Q: How does a small helical binder hold a site where exposed aromatic and aliphatic groups lie beside lysines and arginines? The target is the immunity repressor from Anayavirus, and the binder has 63 residues.

Target sequence: MTVPDDAQRLAAYLGFIVGRPLKQREILEALQMSKTRFYGQRDDGTLIRPDNLVRVARNLNINAVDLLTHFGLIADEEVIACAARIEADPQRPATGRGVKMTEAPTTTRTSHRRPRLSELSVRPEVTPM

Starting binder: DEDAEEDEEILQEYKLFLRRLLEIANASGDPEARAEFIARIRRNWRILDEYEEEFRREARRRR

The two are predicted to dock like this:
Amino acid sequence: MTVPDDAQRLAAYLGFIVGRPLKQREILEALQMSKTRFYGQRDDGTLIRPDNLVRVARNLNINAVDLLTHFGLIADEEVIACAARIEADPQRPATGRGVKMTEAPTTTRTSHRRPRLSELSVRPEVTPM
Amino acid sequence: DEDAEEDEEILQEYKLFLRRLLEIANASGDPEARAEFIARIRRNWRILDEYEEEFRREARRRR
Repeated sequence: MTVPDDAQRLAAYLGFIVGRPLKQREILEALQMSKTRFYGQRDDGTLIRPDNLVRVARNLNINAVDLLTHFGLIADEEVIACAARIEADPQRPATGRGVKMTEAPTTTRTSHRRPRLSELSVRPEVTPM
Repeated sequence: DEDAEEDEEILQEYKLFLRRLLEIANASGDPEARAEFIARIRRNWRILDEYEEEFRREARRRR
């Protein structure tokens, strides 16, 4: 069993979040990156960096914070603390982002009970606490 | 066919990743978080079972 490189780690995680395996073409398109540049950054150890992760998340319509925390660029504790401050902030307008108080049909407040991958220990160095 | 080989490697790493995630999830101490996480992993696995032949067939047919 071989240890996956950063390109393999990225591809597998993106597929997990999207819900299906992604083709190489889909990943390169979402990164807005040529194959040569992709493998060059893999080999240089510069593939997993904030601008790449935010770009690929935007283009795949997934949460960039999930990517940043999964790959260790942001600590899980910081995400939790930030979310708590946002929820507690009385100055935060419910409609200030052009979104109504309930924008989508929500059956329950399941968002608080449905943990993100980053909120669970999905990497060897991250423990569930 | 280089693209087909790369796509096949992606598929195999995706399978390995889902297996490792399940092992980590089973070791998690939070039962509610564990259950929802495992359900997501299993949904990925079920979609993979239905999609795998299509994924491979499409990759081999492309130029």

A: It has to cover the nonpolar surface while leaving charged groups access to water or a partner. Every structure and change in binding described here is computed, and none is measured.

Q: What does Phe17→Met/Glu32→Ser/Phe55→Met do to the binder?

A: Phe17 lies against target Ala12, Tyr13 and Phe16, Glu32 grazes target Arg113, and Phe55 covers target Pro21, Leu22 and Lys23. The modelled interface deteriorates, so the starting sequence remains the working design. Met17 keeps the same partners, but Ser32 and Met55 have no lasting ones, and binder Glu58 loses its salt bridge to target Lys23. Lost packing may contribute, though no single substitution can be blamed.

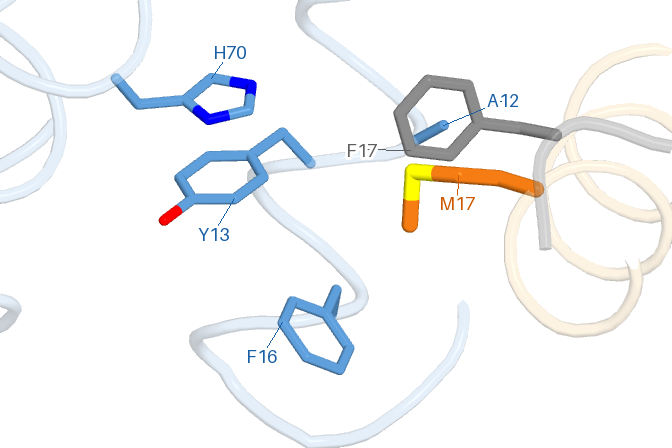
Phe17→Met beside target Ala12, Tyr13 and Phe16, with the old side chain gray, the new one orange and target residues blue. Throughout, dashed lines are the polar contacts of just the one model drawn; some don't hold up in repeat predictions, and the text doesn't count them.

Q: And Asp7→Tyr/Ile10→Val/Glu32→Leu?

A: Asp7 touches target Lys23 and hydrogen-bonds to the backbone of target Gln24, Ile10 meets target Ala11 and Gln24, and Glu32 skims target Arg113. The calculation strongly disfavors this mutant. It has no reliable bound position, perhaps because a hydrogen bond and some nonpolar bulk are removed together.

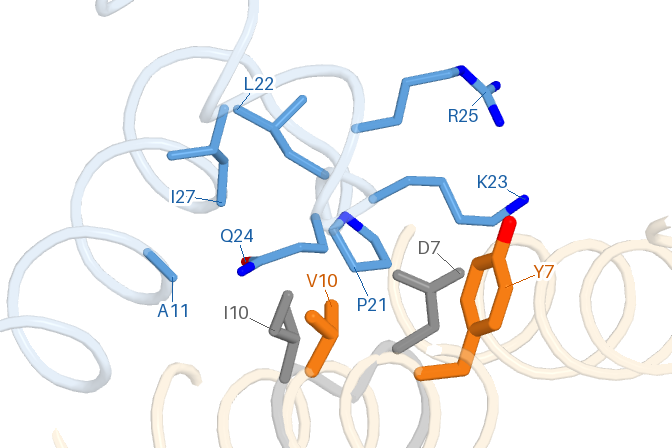
Ile10→Val and Asp7→Tyr overlaid on the earlier pose, near target Ala11, Lys23 and Gln24.

Q: What about Arg40→Lys, in the second helix?

A: Arg40 rests on target Phe16 and Ile17 and hydrogen-bonds to the latter's backbone. The substitution is predicted to be neutral and is not kept. The binder shifts, and Lys40 touches only Phe16, suggesting that another long, positive side chain can serve without that particular bond.

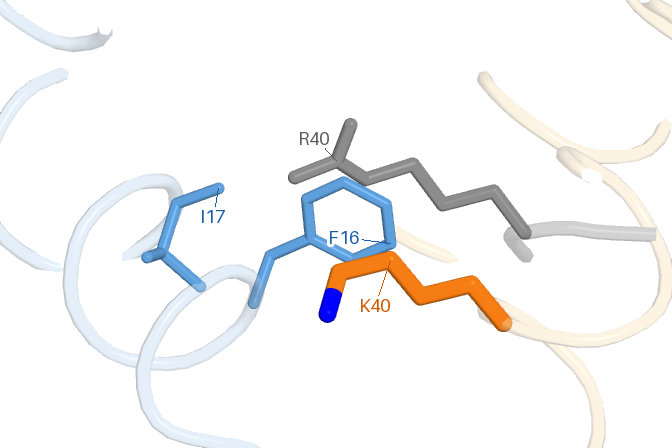
Arg40→Lys beside target Phe16 and Ile17.

Q: How does Tyr14→Val fare, in the first helix?

A: Tyr14 sits against target Gly15, Arg20 and Pro21. Its replacement is predicted to be severely deleterious. No dependable placement emerges. Valine probably cannot fill the ring's space, and its branching near the backbone suits a helix poorly.

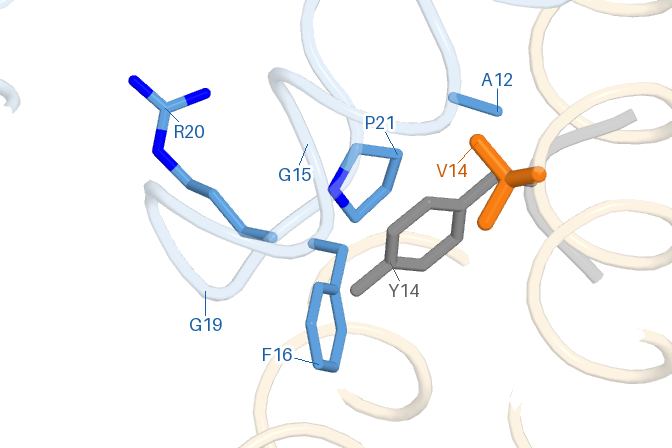
Tyr14→Val overlaid on the earlier pose, near target Gly15, Arg20 and Pro21.

Q: What happens with Phe37→Met?

A: Phe37, in the second helix, contacts target Phe16, Leu117 and Leu120. The modelled interface improves, and this mutant becomes the working design. Met37 keeps both leucines, while it and binder Ile41 lose touch with Phe16. A flexible side chain may fit more easily, but the contacts alone do not explain the gain.

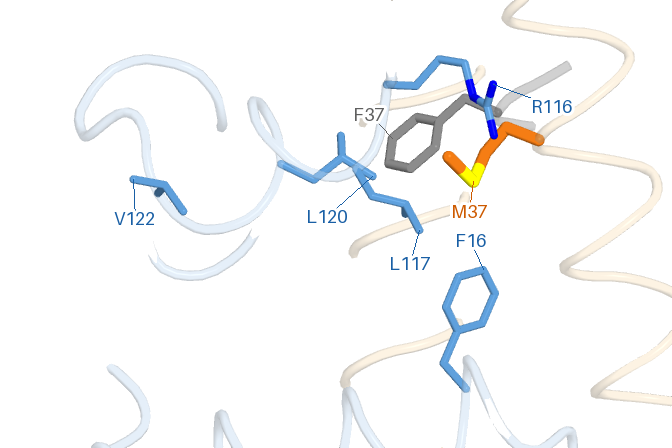
Phe37→Met among target Phe16, Leu117 and Leu120.

Q: What does reversing a charge with Glu13→Arg do?

A: Glu13, in the first helix, touches target Gln8. The reversal is strongly disfavored by the calculation. Arg13 reaches target Pro4 as well as Gln8, so an added contact is no guarantee of benefit. The acidic group may matter more than the packing.

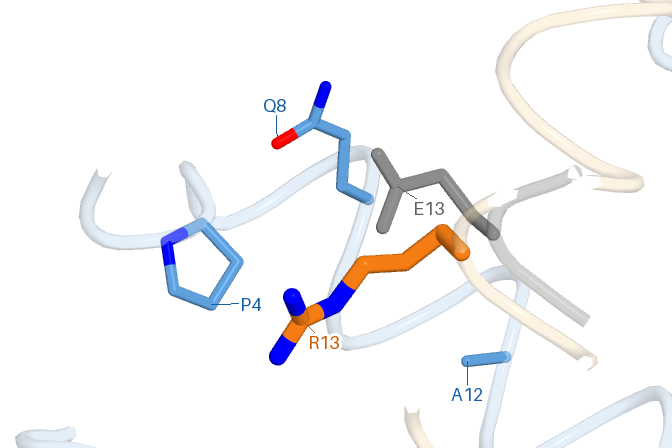
Glu13→Arg near target Pro4, Gln8 and Ala12.

Q: And adding a hydroxyl with Phe55→Tyr?

A: In the working design, Phe55 leans on target Lys23 alone. The modelled interface is essentially unchanged, and phenylalanine stays. Tyr55 makes the same contact, its hydroxyl apparently adding little.

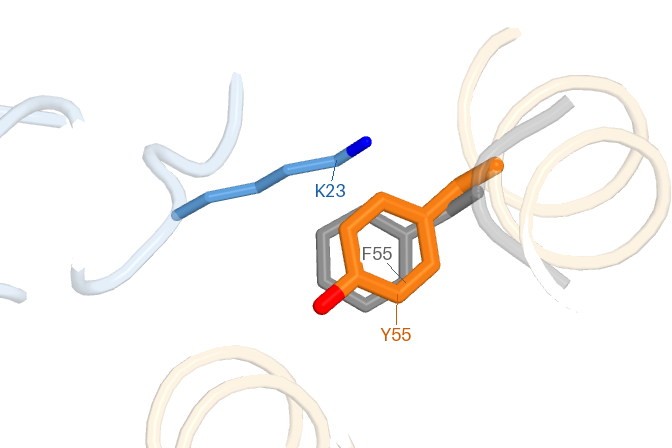
Phe55→Tyr beside target Lys23.

Q: What comes of Ile47→Ala?

A: Ile47, in the second helix, lies against target Arg20. The modelled interface improves greatly, and Ala47 joins Met37 in the working design. Alanine still touches that arginine, while binder Tyr51 loses contact with it. Plausibly the smaller side chain relieves crowding, and alanine also favors a helix.

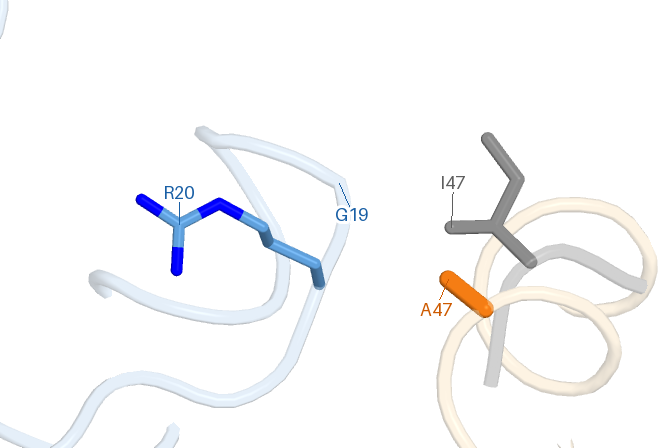
Ile47→Ala beside target Gly19 and Arg20.

Q: How about Asp3→Glu, in the binder's opening loop?

A: Asp3 forms salt bridges with target Arg25 and Lys35. The calculation has no real preference, so aspartate stays. The binder moves and Glu3 pairs only with Arg25, suggesting some freedom in how this charge is placed.

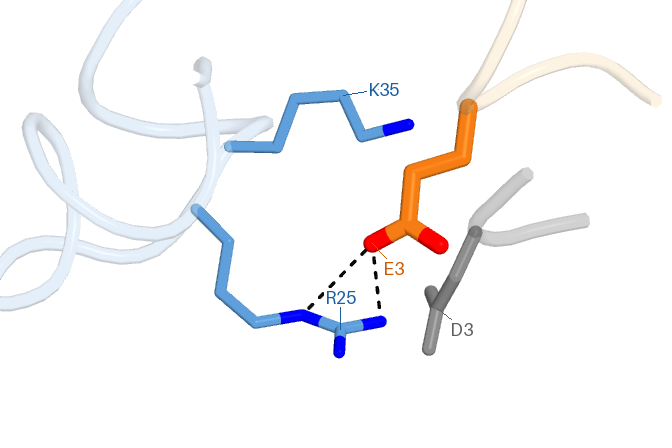
Asp3→Glu near target Arg25 and Lys35.

Q: What does Tyr51→Ser do?

A: Tyr51, in the second helix, covers target Pro21 and Lys23. The substitution is predicted to be neutral and is not adopted. Ser51 retains Pro21 in a shifted pose, while binder Phe55 picks up Lys23, which may compensate for the missing ring.

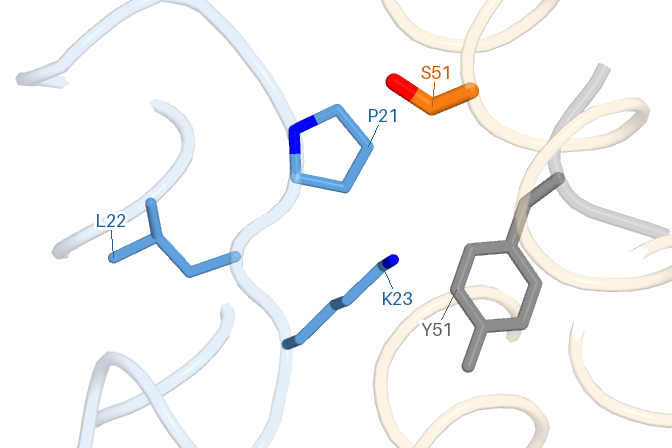
Tyr51→Ser beside target Pro21, Leu22 and Lys23.

Q: And Glu13→Leu?

A: Glu13 now touches target Pro4 and Gln8. The modelled interface deteriorates sharply. Leu13 keeps only Gln8, to which binder Glu9 gains a hydrogen bond. Since positive and nonpolar replacements both fare badly, the carboxylate probably matters, although no salt bridge shows why.

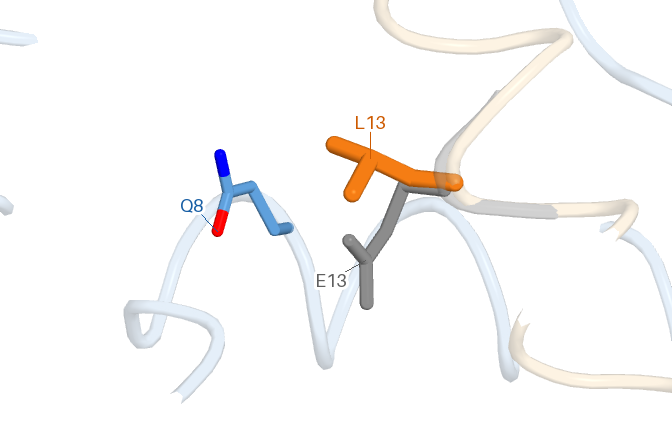
Glu13→Leu beside target Gln8, with the old binder overlaid on the new pose.

Q: What about Leu16→Arg?

A: Leu16, in the first helix, has no persistent target partner. The predicted effect is neutral, and leucine stays. Arg16 merely brushes target Gln8, as might be expected at the margin of the interface.

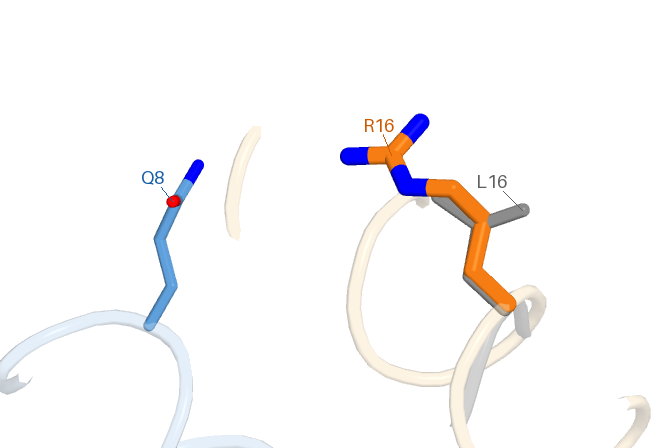
Leu16→Arg near target Gln8, with the old binder overlaid on the new pose.

Q: How does Glu9→Ala/Leu11→Tyr/Tyr14→Phe fare?

A: Glu9 has no stable target contact, Leu11 touches target Pro21, and Tyr14 meets target Gly15, Arg20 and Pro21. The combination is predicted to be strongly deleterious. In a shifted pose, Ala9 remains unengaged, Tyr11 scarcely reaches Pro21, and Phe14 adds target Phe16. These contacts do not account for so large a loss.

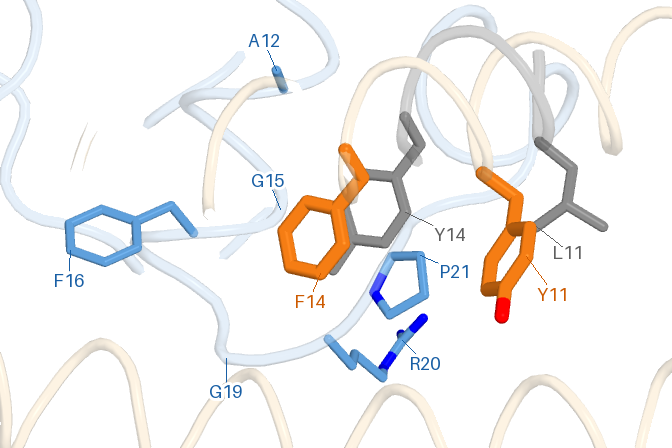
Tyr14→Phe and Leu11→Tyr near target Gly15, Phe16, Arg20 and Pro21.

Q: And Leu11→Tyr/Tyr14→Phe/Leu48→Asn?

A: Both leucines rest on target Pro21, and Tyr14 again meets target Gly15, Arg20 and Pro21. This mutant is favored by the calculation, and all three substitutions enter the working design. The binder shifts, with Tyr11 and Asn48 against Pro21 and Phe14 adding target Ala12 and Phe16. Binder Tyr51 gains a hydrogen bond to target Arg20, while binder Arg40 loses its bond to target Ile17.

The previous mutant shares both aromatic substitutions, so they do not ensure a gain. The difference could come from introducing Asn48, retaining Glu9, or both.

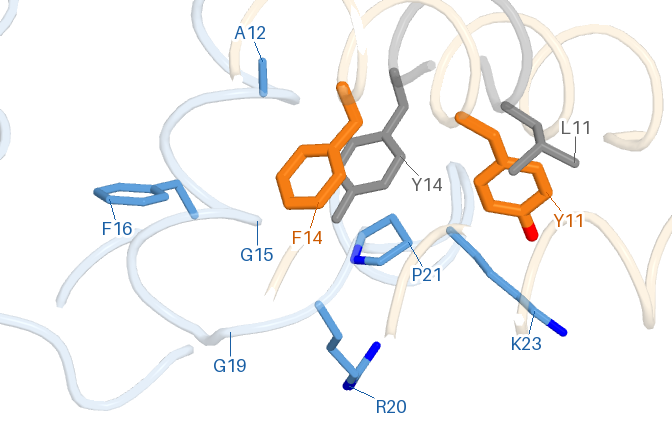
Tyr14→Phe and Leu11→Tyr near target Ala12, Phe16, Arg20 and Pro21.

Q: What happens with Leu21→His?

A: Leu21, in the first helix, lies against target Phe16. The modelled interface deteriorates. His21 finds no lasting partner, and binder Tyr51 loses its hold on target Arg20. The more polar histidine is probably a poorer cover for the phenyl ring.

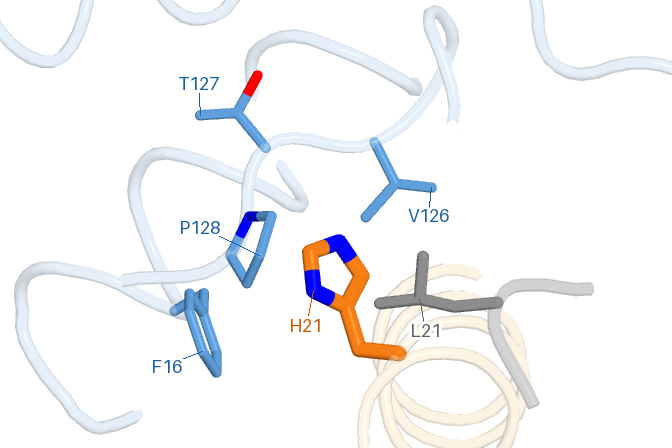
Leu21→His near target Phe16, Val126 and Thr127.

Q: What about Arg20→Glu/Ile24→Arg/Phe55→Asn?

A: The binder's own Arg20 grazes target Pro4, Ile24 touches target Thr127, and Phe55 now has no persistent partner. Together the substitutions are predicted to be neutral, and none is kept. No new side chain engages the target steadily, and the shifted pose brings binder Glu6 against target Lys35. The three positions appear peripheral, though opposing effects could cancel.

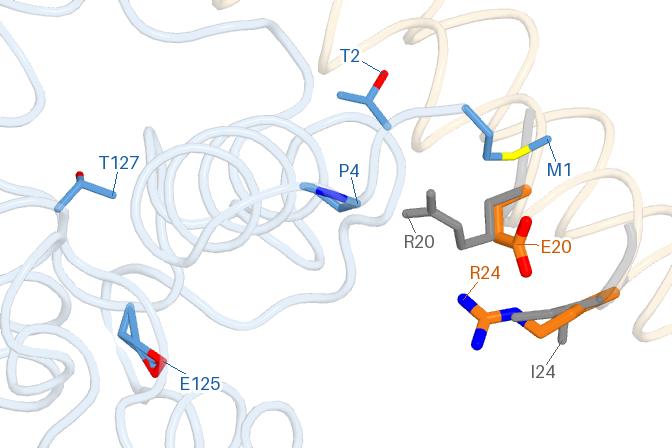
Ile24→Arg and Arg20→Glu near target Met1, Pro4 and Thr127.

Q: What does Ile10→Val/Leu18→Asn/Tyr51→Glu do?

A: Ile10 contacts target Lys23 and Gln24, and Leu18 target Phe16. Tyr51 spans target Arg20, Pro21 and Lys23, hydrogen-bonding to the arginine. The calculation heavily disfavors the mutant and cannot place it reliably. Removing nonpolar packing from both helices is a likely cause, but the individual effects cannot be separated.

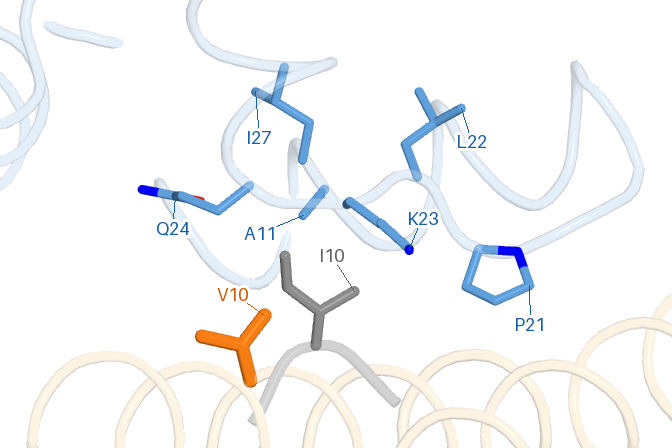
Ile10→Val overlaid on the earlier pose, near target Ala11, Lys23 and Gln24.

Q: And Arg40→Ile?

A: Arg40 now lies along target Phe16 and hydrogen-bonds to its backbone. The substitution is predicted to be highly deleterious. No trustworthy bound arrangement results. Given that lysine is tolerated in the starting design, this position probably needs length and a positive or hydrogen-bonding tip, which isoleucine lacks.

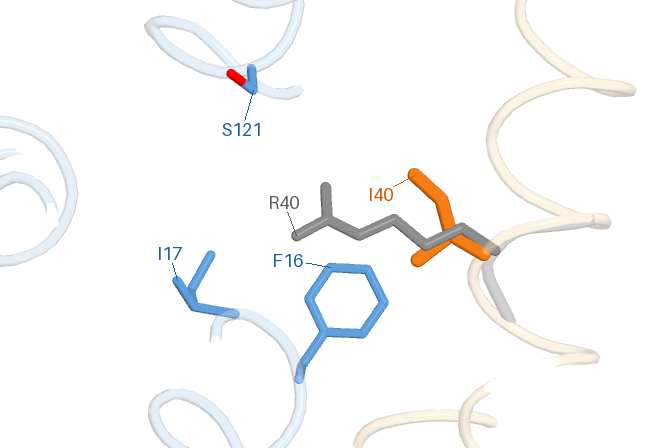
Arg40→Ile overlaid on the earlier pose, near target Phe16, Ile17 and Ser121.

Q: Which design comes out best overall?

A: The working design carrying Leu11→Tyr/Tyr14→Phe/Phe37→Met/Ile47→Ala/Leu48→Asn. It is predicted to be far better than the start, with a confidently modelled interface.

Its sequence: DEDAEEDEEIYQEFKLFLRRLLEIANASGDPEARAEMIARIRRNWRANDEYEEEFRREARRRR

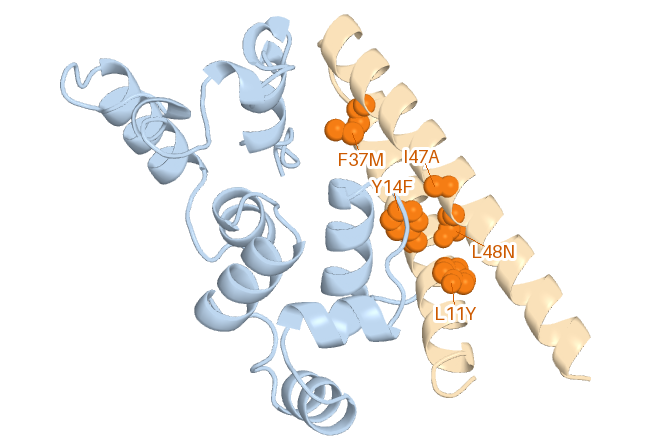
The final complex, with the target pale blue, the binder pale orange and side chains that differ from the start as orange spheres.

Q: What does this target want from a binder?

A: The predictions favor nonpolar cover around target Phe16, supplied by binder Phe14, Phe17, Leu18, Leu21 and Met37, which touches that ring in the final model. They prefer an aromatic ring at binder position 14, flexible methionine at 37, and small alanine at 47, facing target Arg20. Binder Tyr11, Asn48 and Tyr51 surround target Pro21, though the first two are supported only together with Phe14.

Among the binder's polar residues, the predictions favor glutamate at 13 and a long, positive side chain at 40. The final model also retains Asp3 and Glu6 paired with target Lys35, and Asp7 and Ile10 against target Lys23 and Gln24. Binder positions 16, 20, 24 and 55 look more permissive in the later designs.

The calculations advise against valine at 14, isoleucine at 40, histidine at 21, and arginine or leucine at 13. Valine at 10 is suspect too, although it appears only alongside other substitutions.